# Side-chain swaps in a nanobody against a CHC2 zinc finger protein

The target, a CHC2-type zinc finger domain-containing protein: MTKEEIKDLYSMKDILERYRLPQPNRAGFICCPFHKEKTASMKIYKKDFNCFGCGANGDIFTFVMLMDGISFKEAYAALGGDYENSFSARLKIYQAQKKREMKRKTEEKLKRKRELNYLLMDVYRKWLDRLEPLSDAWADTYNALQYQEYLWELLNDPEECYEAIK

The starting nanobody: EVQLVESGGGLVQAGGSLRLSCAASGFSIDDYDMYWYRQAPGKEREWVAAILTDGGTEYADSVKGRFTISRDNSKNTVYLQMNSLKPEDTAVYYCNVDFEDEDTSAISYWGQGTQVTVSS

Predicted starting complex, target first:
Amino acid sequence: MTKEEIKDLYSMKDILERYRLPQPNRAGFICCPFHKEKTASMKIYKKDFNCFGCGANGDIFTFVMLMDGISFKEAYAALGGDYENSFSARLKIYQAQKKREMKRKTEEKLKRKRELNYLLMDVYRKWLDRLEPLSDAWADTYNALQYQEYLWELLNDPEECYEAIK
Amino acid sequence: EVQLVESGGGLVQAGGSLRLSCAASGFSIDDYDMYWYRQAPGKEREWVAAILTDGGTEYADSVKGRFTISRDNSKNTVYLQMNSLKPEDTAVYYCNVDFEDEDTSAISYWGQGTQVTVSS
């Protein structure tokens, strides 16, 4: 299994369970296992961690390396050996890869639509400066600009932007 | 573009109060957990408070009962009300949001910070 495939199988939550460590609190923190502390200072992300108390940080492999005192090669073998060649592990990896590709394509489309939107607003604003105020051409340009400004709000709204591009 | 801009810091006497603001742009604050951190000179950055998407709040033990995090979604702004300030609260205060999903690394955004100085 590749490094990327192993990362698709395991979250930091899964790694914490492997070591029988507590799950993060509601703010996303645990007490760092790599230095002595009473205050939870290690932030747990889905695939990464960062201890603000001691500076330990990295991905799931780094966590295993630090917990067990082992090399990357040994951590890779340990994590890869648990789920190697199972059908459900391969299916999970395939599904994660397809989801990532679809998300990448969607983000590229959103970027292109934002670029066009910005360009059109710039063009229409410049044309409004040159057209006879309240002429038919001015009014058409003004209305087009209003639509582009509305579209800008949609394309830059985290809740609506992905719907706005389809 | 995601941006966070902190303000409201200053010099205050011990026992005093300050209200910090974090103006966010490029995303809606009600969709993400929002955090305050602080960093004193020569020390590591430490978490202070969080306001979660469901409106729940969490605090570090060192500030619990003295600090209150809140938000105003109409202004896209997160606040930190700091009461009963102590000299040990002296730090640069940072606003933070993390963007993450199920299968990629988190992307952290930080403001430039606002200085809070508590004199004895």

The site combined target loops (R26, A27, Y45, K46, K47, F52, G53, P158, E159), strands (F29, K43, D48) and a basic helical stretch (K99, R100, K103). At the start, the nanobody's framework aromatics lay against target F29 and F52, CDR2 met R26, and an acidic CDR3 reached several lysines.

All structures and binding effects here were computed, not measured in a laboratory. Numbering is sequential along each chain and follows no antibody scheme. Every swap was in the nanobody, and each candidate was compared with the parent sequence, meaning the best design up to that point.

1. D98T and S108F changed CDR3, where D98 formed a salt bridge with target K43 and a hydrogen bond to Y45, and S108 grazed Y45. The pair was annotated as making predicted binding far worse, and was dropped. No reliable complex emerged, so the lost charge and the added bulk were both suspects.

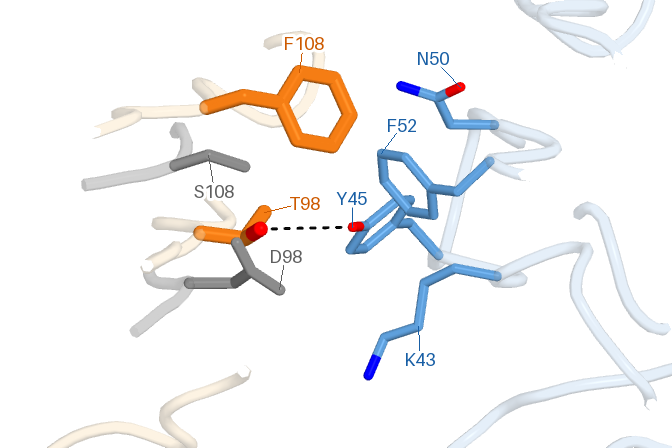
D98T and S108F near target K43, Y45, N50 and F52, with old side chains gray, new ones orange and target residues blue. Here and below, any dashes link polar atoms that lie close in one sampled model; only those that persist from model to model count as bonds in the text.

2. E102S and D103G replaced neighboring CDR3 acids. E102 paired with target K99, while D103 brushed A96, K99 and R100. In predicted binding, the candidate underperformed the parent sequence, which stayed. Its placement was uncertain. Removing both acids beside a basic helix may have hurt, as may glycine's flexibility.

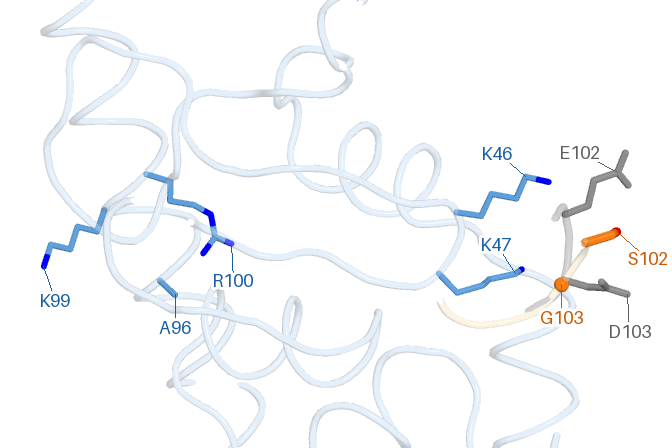
E102S and D103G with target K46, K47, A96, K99 and R100.

3. A106V enlarged a CDR3 residue resting against target Y45. The candidate was expected to show stronger binding and became the parent sequence. Valine kept that contact and framework E44 met target G53, although binder S105 lost its hydrogen bond to D48. The branched hydrophobic side chain probably fitted the tyrosine ring more snugly.

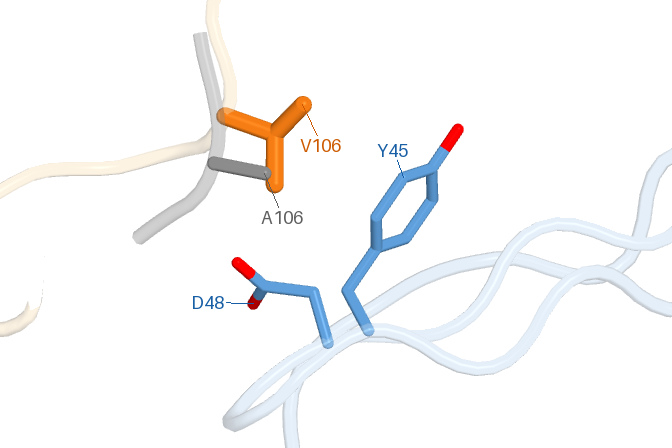
A106V with target Y45 and D48.

4. S108H put a ring where the CDR3 serine had only skimmed target Y45. The computed call was worse, and serine stayed. Histidine pressed against Y45, but binder E44 lost contact with target G53. Extra bulk here may have nudged the nanobody out of position.

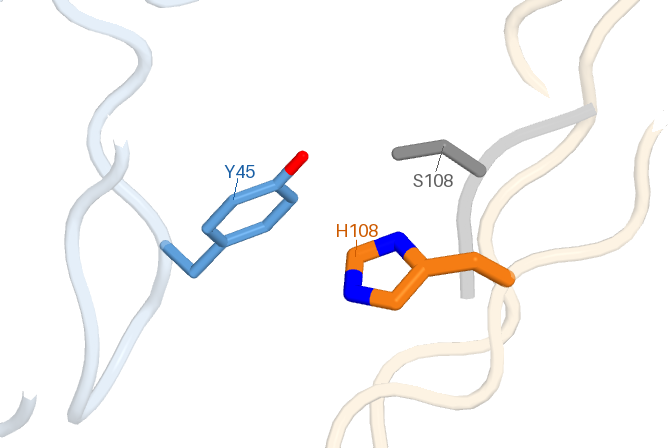
S108H beside target Y45.

5. L52F changed a CDR2 leucine lying against target R26, and S105P a CDR3 serine just touching D48. The models suggested this binder should bind more avidly, and both swaps were carried forward. The phenylalanine covered R26 and A27, and binder V106 gained a backbone hydrogen bond to D48. Binder D31 no longer sat close to the like-charged E159, though Y35 lost its hydrogen bond to target A27. An aromatic face suits arginine and proline can stiffen a loop, so either swap could have helped.

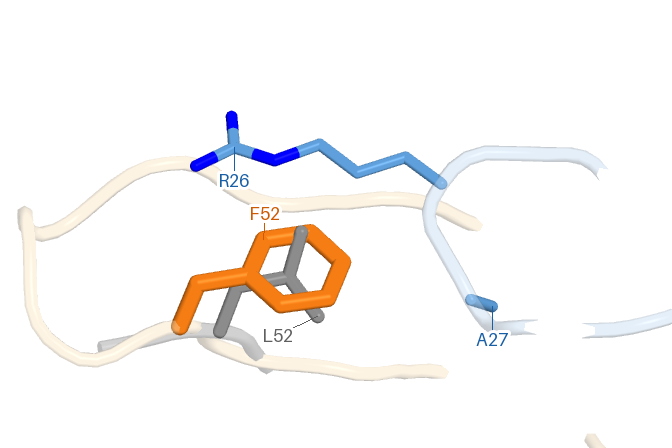
L52F with target R26 and A27.

6. Y35F removed the CDR1 hydroxyl that hydrogen-bonded to target K43, while S108I enlarged the serine at the edge of Y45. The annotation was worse predicted binding, and neither was kept. F35 still touched A27 but lost the hydrogen bond. I108 reached target Y45, N50 and F52, while binder E44 came near the like-charged target E37. As with histidine, a larger residue at 108 may have shifted the fit, though the swaps were not separated.

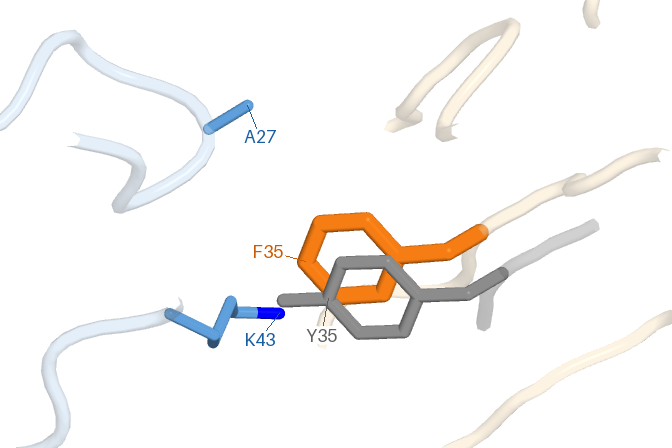
Y35F with target A27 and K43.

7. D98W alone replaced the CDR3 aspartate that engaged target K43 and Y45. Its modelled binding fell far short of the parent sequence's, and it was discarded. No dependable pose was found. Tryptophan cannot form the salt bridge and was probably too large for the space.

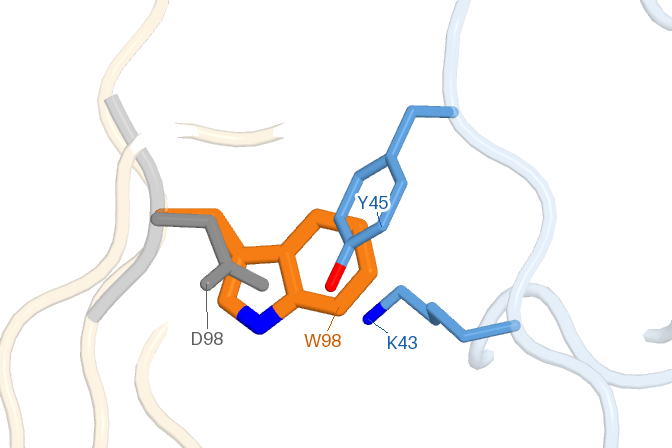
D98W laid onto the earlier design's pose, with target K43 and Y45.

8. D98T changed the same partner of target K43, now alongside P105R, which replaced the proline grazing D48. The prediction was much weaker binding, so the parent sequence stood. T98 still lay against Y45, but without the hydrogen bond or the K43 salt bridge. R105 found no steady partner, and binder V106 lost its backbone bond to D48. Both swaps may have contributed.

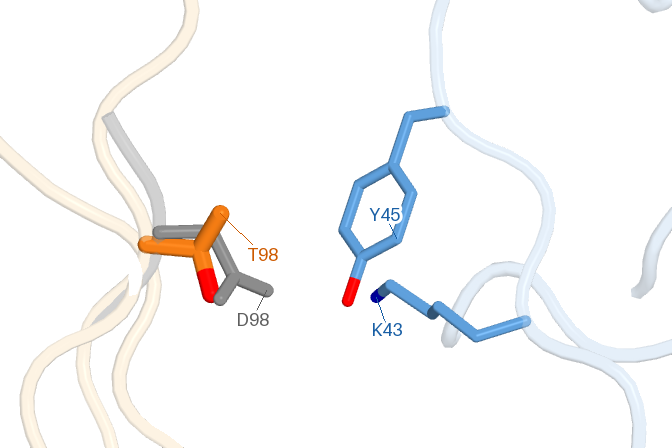
D98T with target K43 and Y45.

9. E58R reversed a CDR2 charge beside target R26, and V106G removed the side chain resting on Y45. The computed call was far worse, and both were dropped. The complex could not be modelled with confidence. Repulsion between arginines and lost hydrophobic contact were both plausible causes.

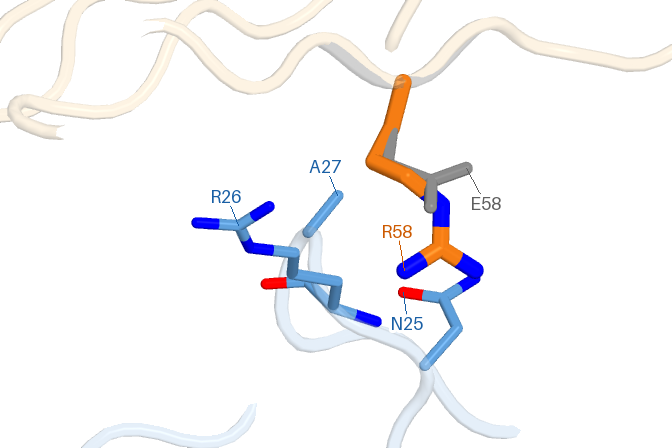
E58R laid onto the earlier design's pose, with target N25, R26 and A27.

10. D30E lengthened a CDR1 acid close to target E159. This binder was expected to bind about as avidly as the parent sequence, which was retained. Glutamate made no lasting target contact, suggesting that the nearby like charge had cost little.

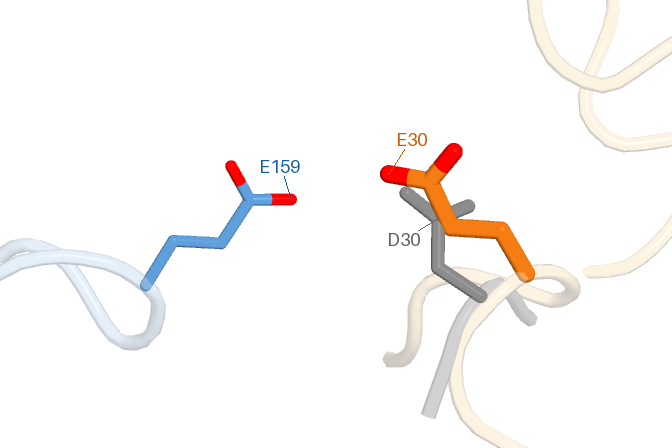
D30E near target E159.

11. F27L altered a CDR1 residue that brushed target P158, and D98I replaced the acid paired with K43. The swaps were annotated as making predicted binding far worse, and were discarded. No trustworthy pose resulted. Earlier results at 98 pointed toward the lost aspartate, though F27L might also have disturbed CDR1.

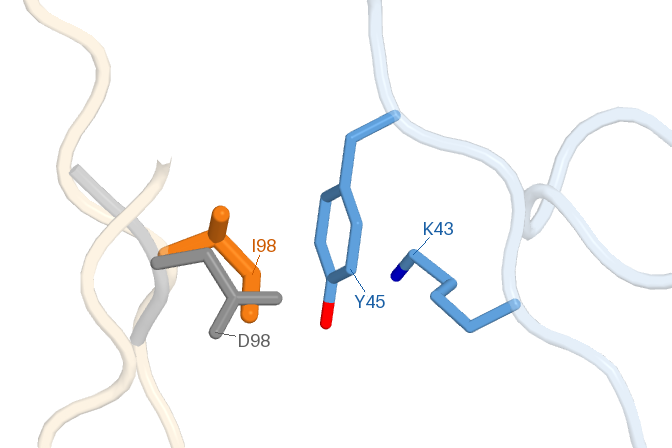
D98I laid onto the earlier design's pose, with target K43 and Y45.

12. E100D and E102D shortened two CDR3 acids. E100 touched target Y45 and hydrogen-bonded to the K46 backbone, while E102 paired with K99. In predicted binding, the candidate outperformed the parent sequence and replaced it. D100 kept its contacts, settled against K46 and added a hydrogen bond to it through its own backbone. D102 retained the salt bridge and V106 nestled against target D48, although D98 lost its hydrogen bond to Y45. Shorter side chains perhaps drew the loop closer without sacrificing charge.

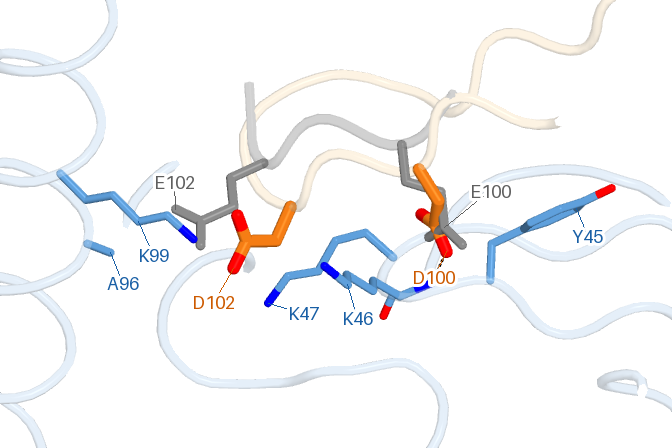
E100D and E102D with target Y45, K46, K47, A96 and K99.

13. D30E was tried in this new parent sequence, where D30 still sat near target E159. Binding was predicted to be on par, and the swap was not adopted. E30 again had no steady partner, and binder S28 lost a hydrogen bond to E159 at little apparent cost.

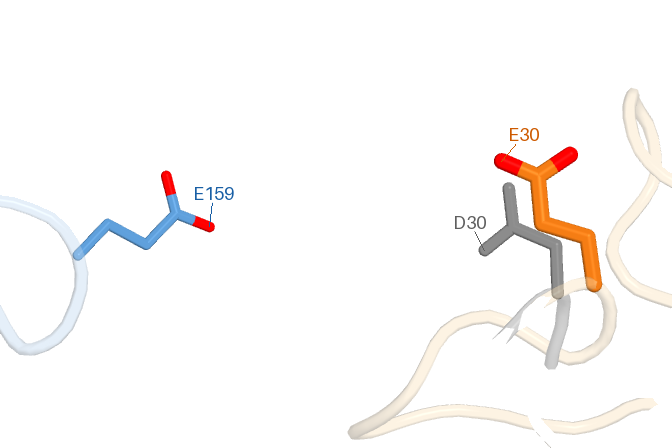
D30E beside target E159.

14. D30E, near target E159, was combined with D103Y, which replaced a CDR3 acid lying against R100. The computed call was no real difference, so neither was kept. E30 stayed near E159. The tyrosine spread across target A96, K99 and R100, but binder D102 lost its salt bridge to K99, possibly cancelling the gain.

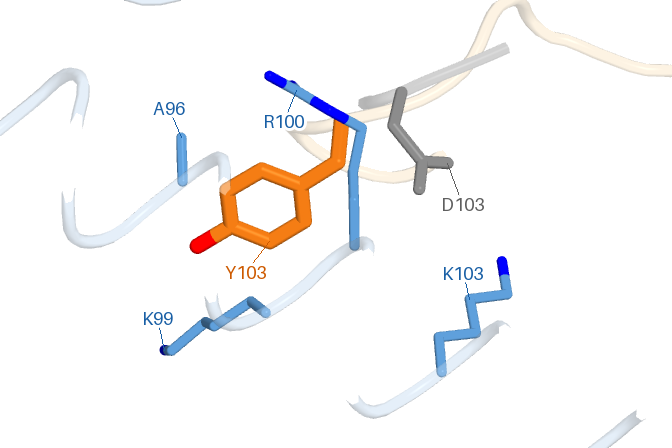
D103Y with target A96, K99, R100 and K103.

15. F52L restored leucine where the CDR2 ring covered target R26 and A27, and D98N neutralized the partner of K43. The binder was expected to bind far less avidly, and was set aside. Leucine touched only R26, and binder S28 lost contact with E159. N98 hydrogen-bonded to Y45 but made no salt bridge. Because asparagine nearly matches aspartate in shape, charge looked important, although F52L may have shared the cost.

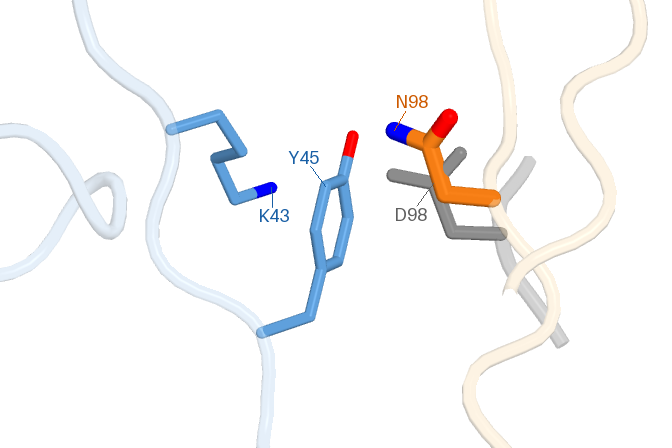
D98N with target K43 and Y45.

16. D103Y alone replaced the aspartate against target R100. The annotation was essentially unchanged predicted binding, and aspartate stayed. Tyrosine again lay along A96, K99 and R100, this time hydrogen-bonding to K99 and, through its backbone, to R100. Binder D102 again lost its salt bridge, suggesting an even trade.

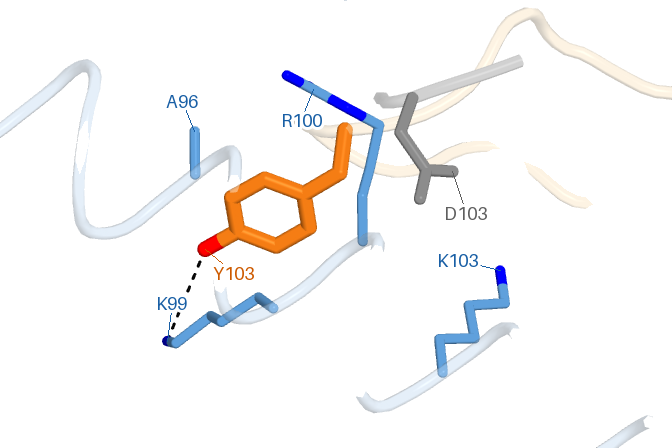
D103Y with target A96, K99, R100 and K103.

17. Y35D replaced the CDR1 tyrosine hydrogen-bonded to target K43, and T104H a CDR3 threonine skimming D48. Modelled binding paralleled that of the parent sequence, which remained. Each new residue only grazed the same partner. The aspartate was probably too short to pair with K43.

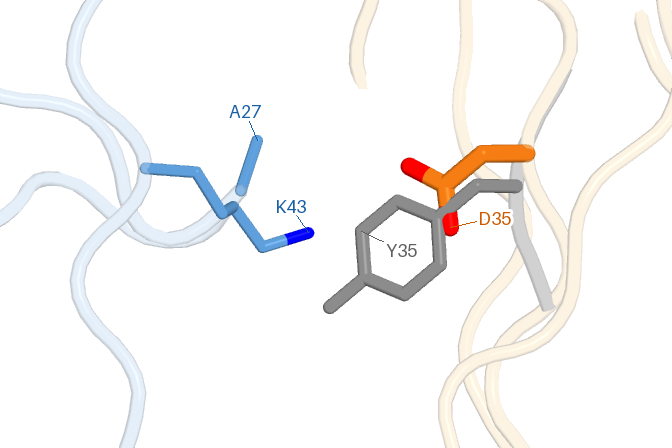
Y35D with target A27 and K43.

18. Y35H put a smaller ring in place of that same partner of target K43. Binding was expected to be on par with the parent sequence, and tyrosine was kept. Histidine only brushed A27 and K43, so the hydrogen bond seemed dispensable. In hindsight, that made S108I the likelier burden in candidate 6.

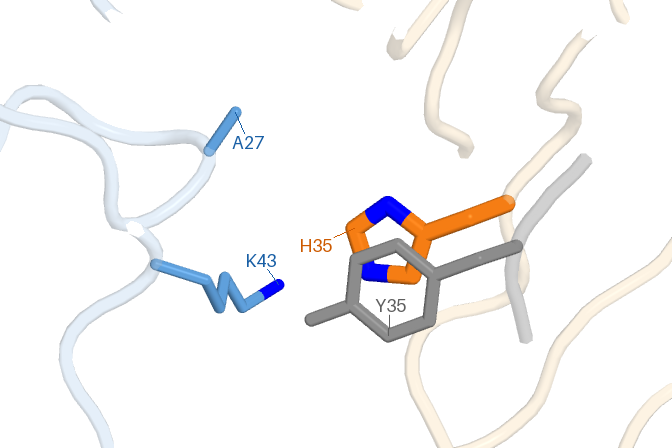
Y35H with target A27 and K43.

The best design was candidate 12, carrying L52F, E100D, E102D, S105P and A106V. It had a confidently modelled interface and far better predicted binding than the start.

Its sequence: EVQLVESGGGLVQAGGSLRLSCAASGFSIDDYDMYWYRQAPGKEREWVAAIFTDGGTEYADSVKGRFTISRDNSKNTVYLQMNSLKPEDTAVYYCNVDFDDDDTPVISYWGQGTQVTVSS

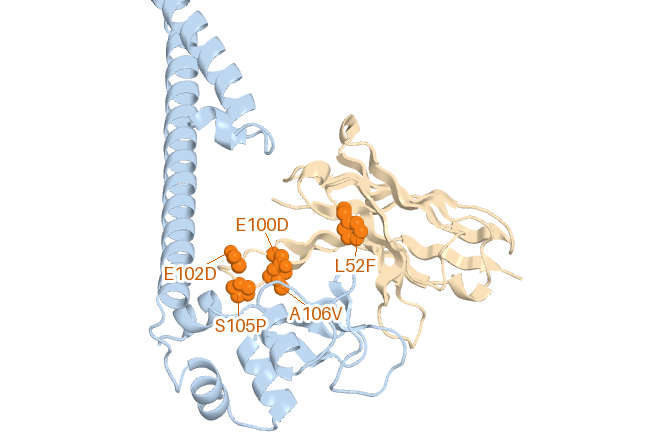
The whole final complex, with the target pale blue, the binder pale orange and side chains that differ from the start shown as orange spheres.

Above all, the predictions favored aspartate at binder position 98, paired with target K43. Every candidate that replaced it fared far worse, though only tryptophan was tested alone. They also favored valine at 106 against target Y45, short acids at 100 and 102 facing K46 and K99, and phenylalanine at 52 over R26 and A27, together with proline at 105. Binder Y37, W47 and W110 covered target F29 and F52, while D54 and D101 paired with R26 and K103, but none of these was varied.

Positions 30, 35, 103 and 104 accepted some changes without predicted gain. The models argued against bulk at 108 and against the combinations E102S with D103G and E58R with V106G. Overall, they favored a compact, acidic CDR3 with a modest hydrophobic contact on target Y45.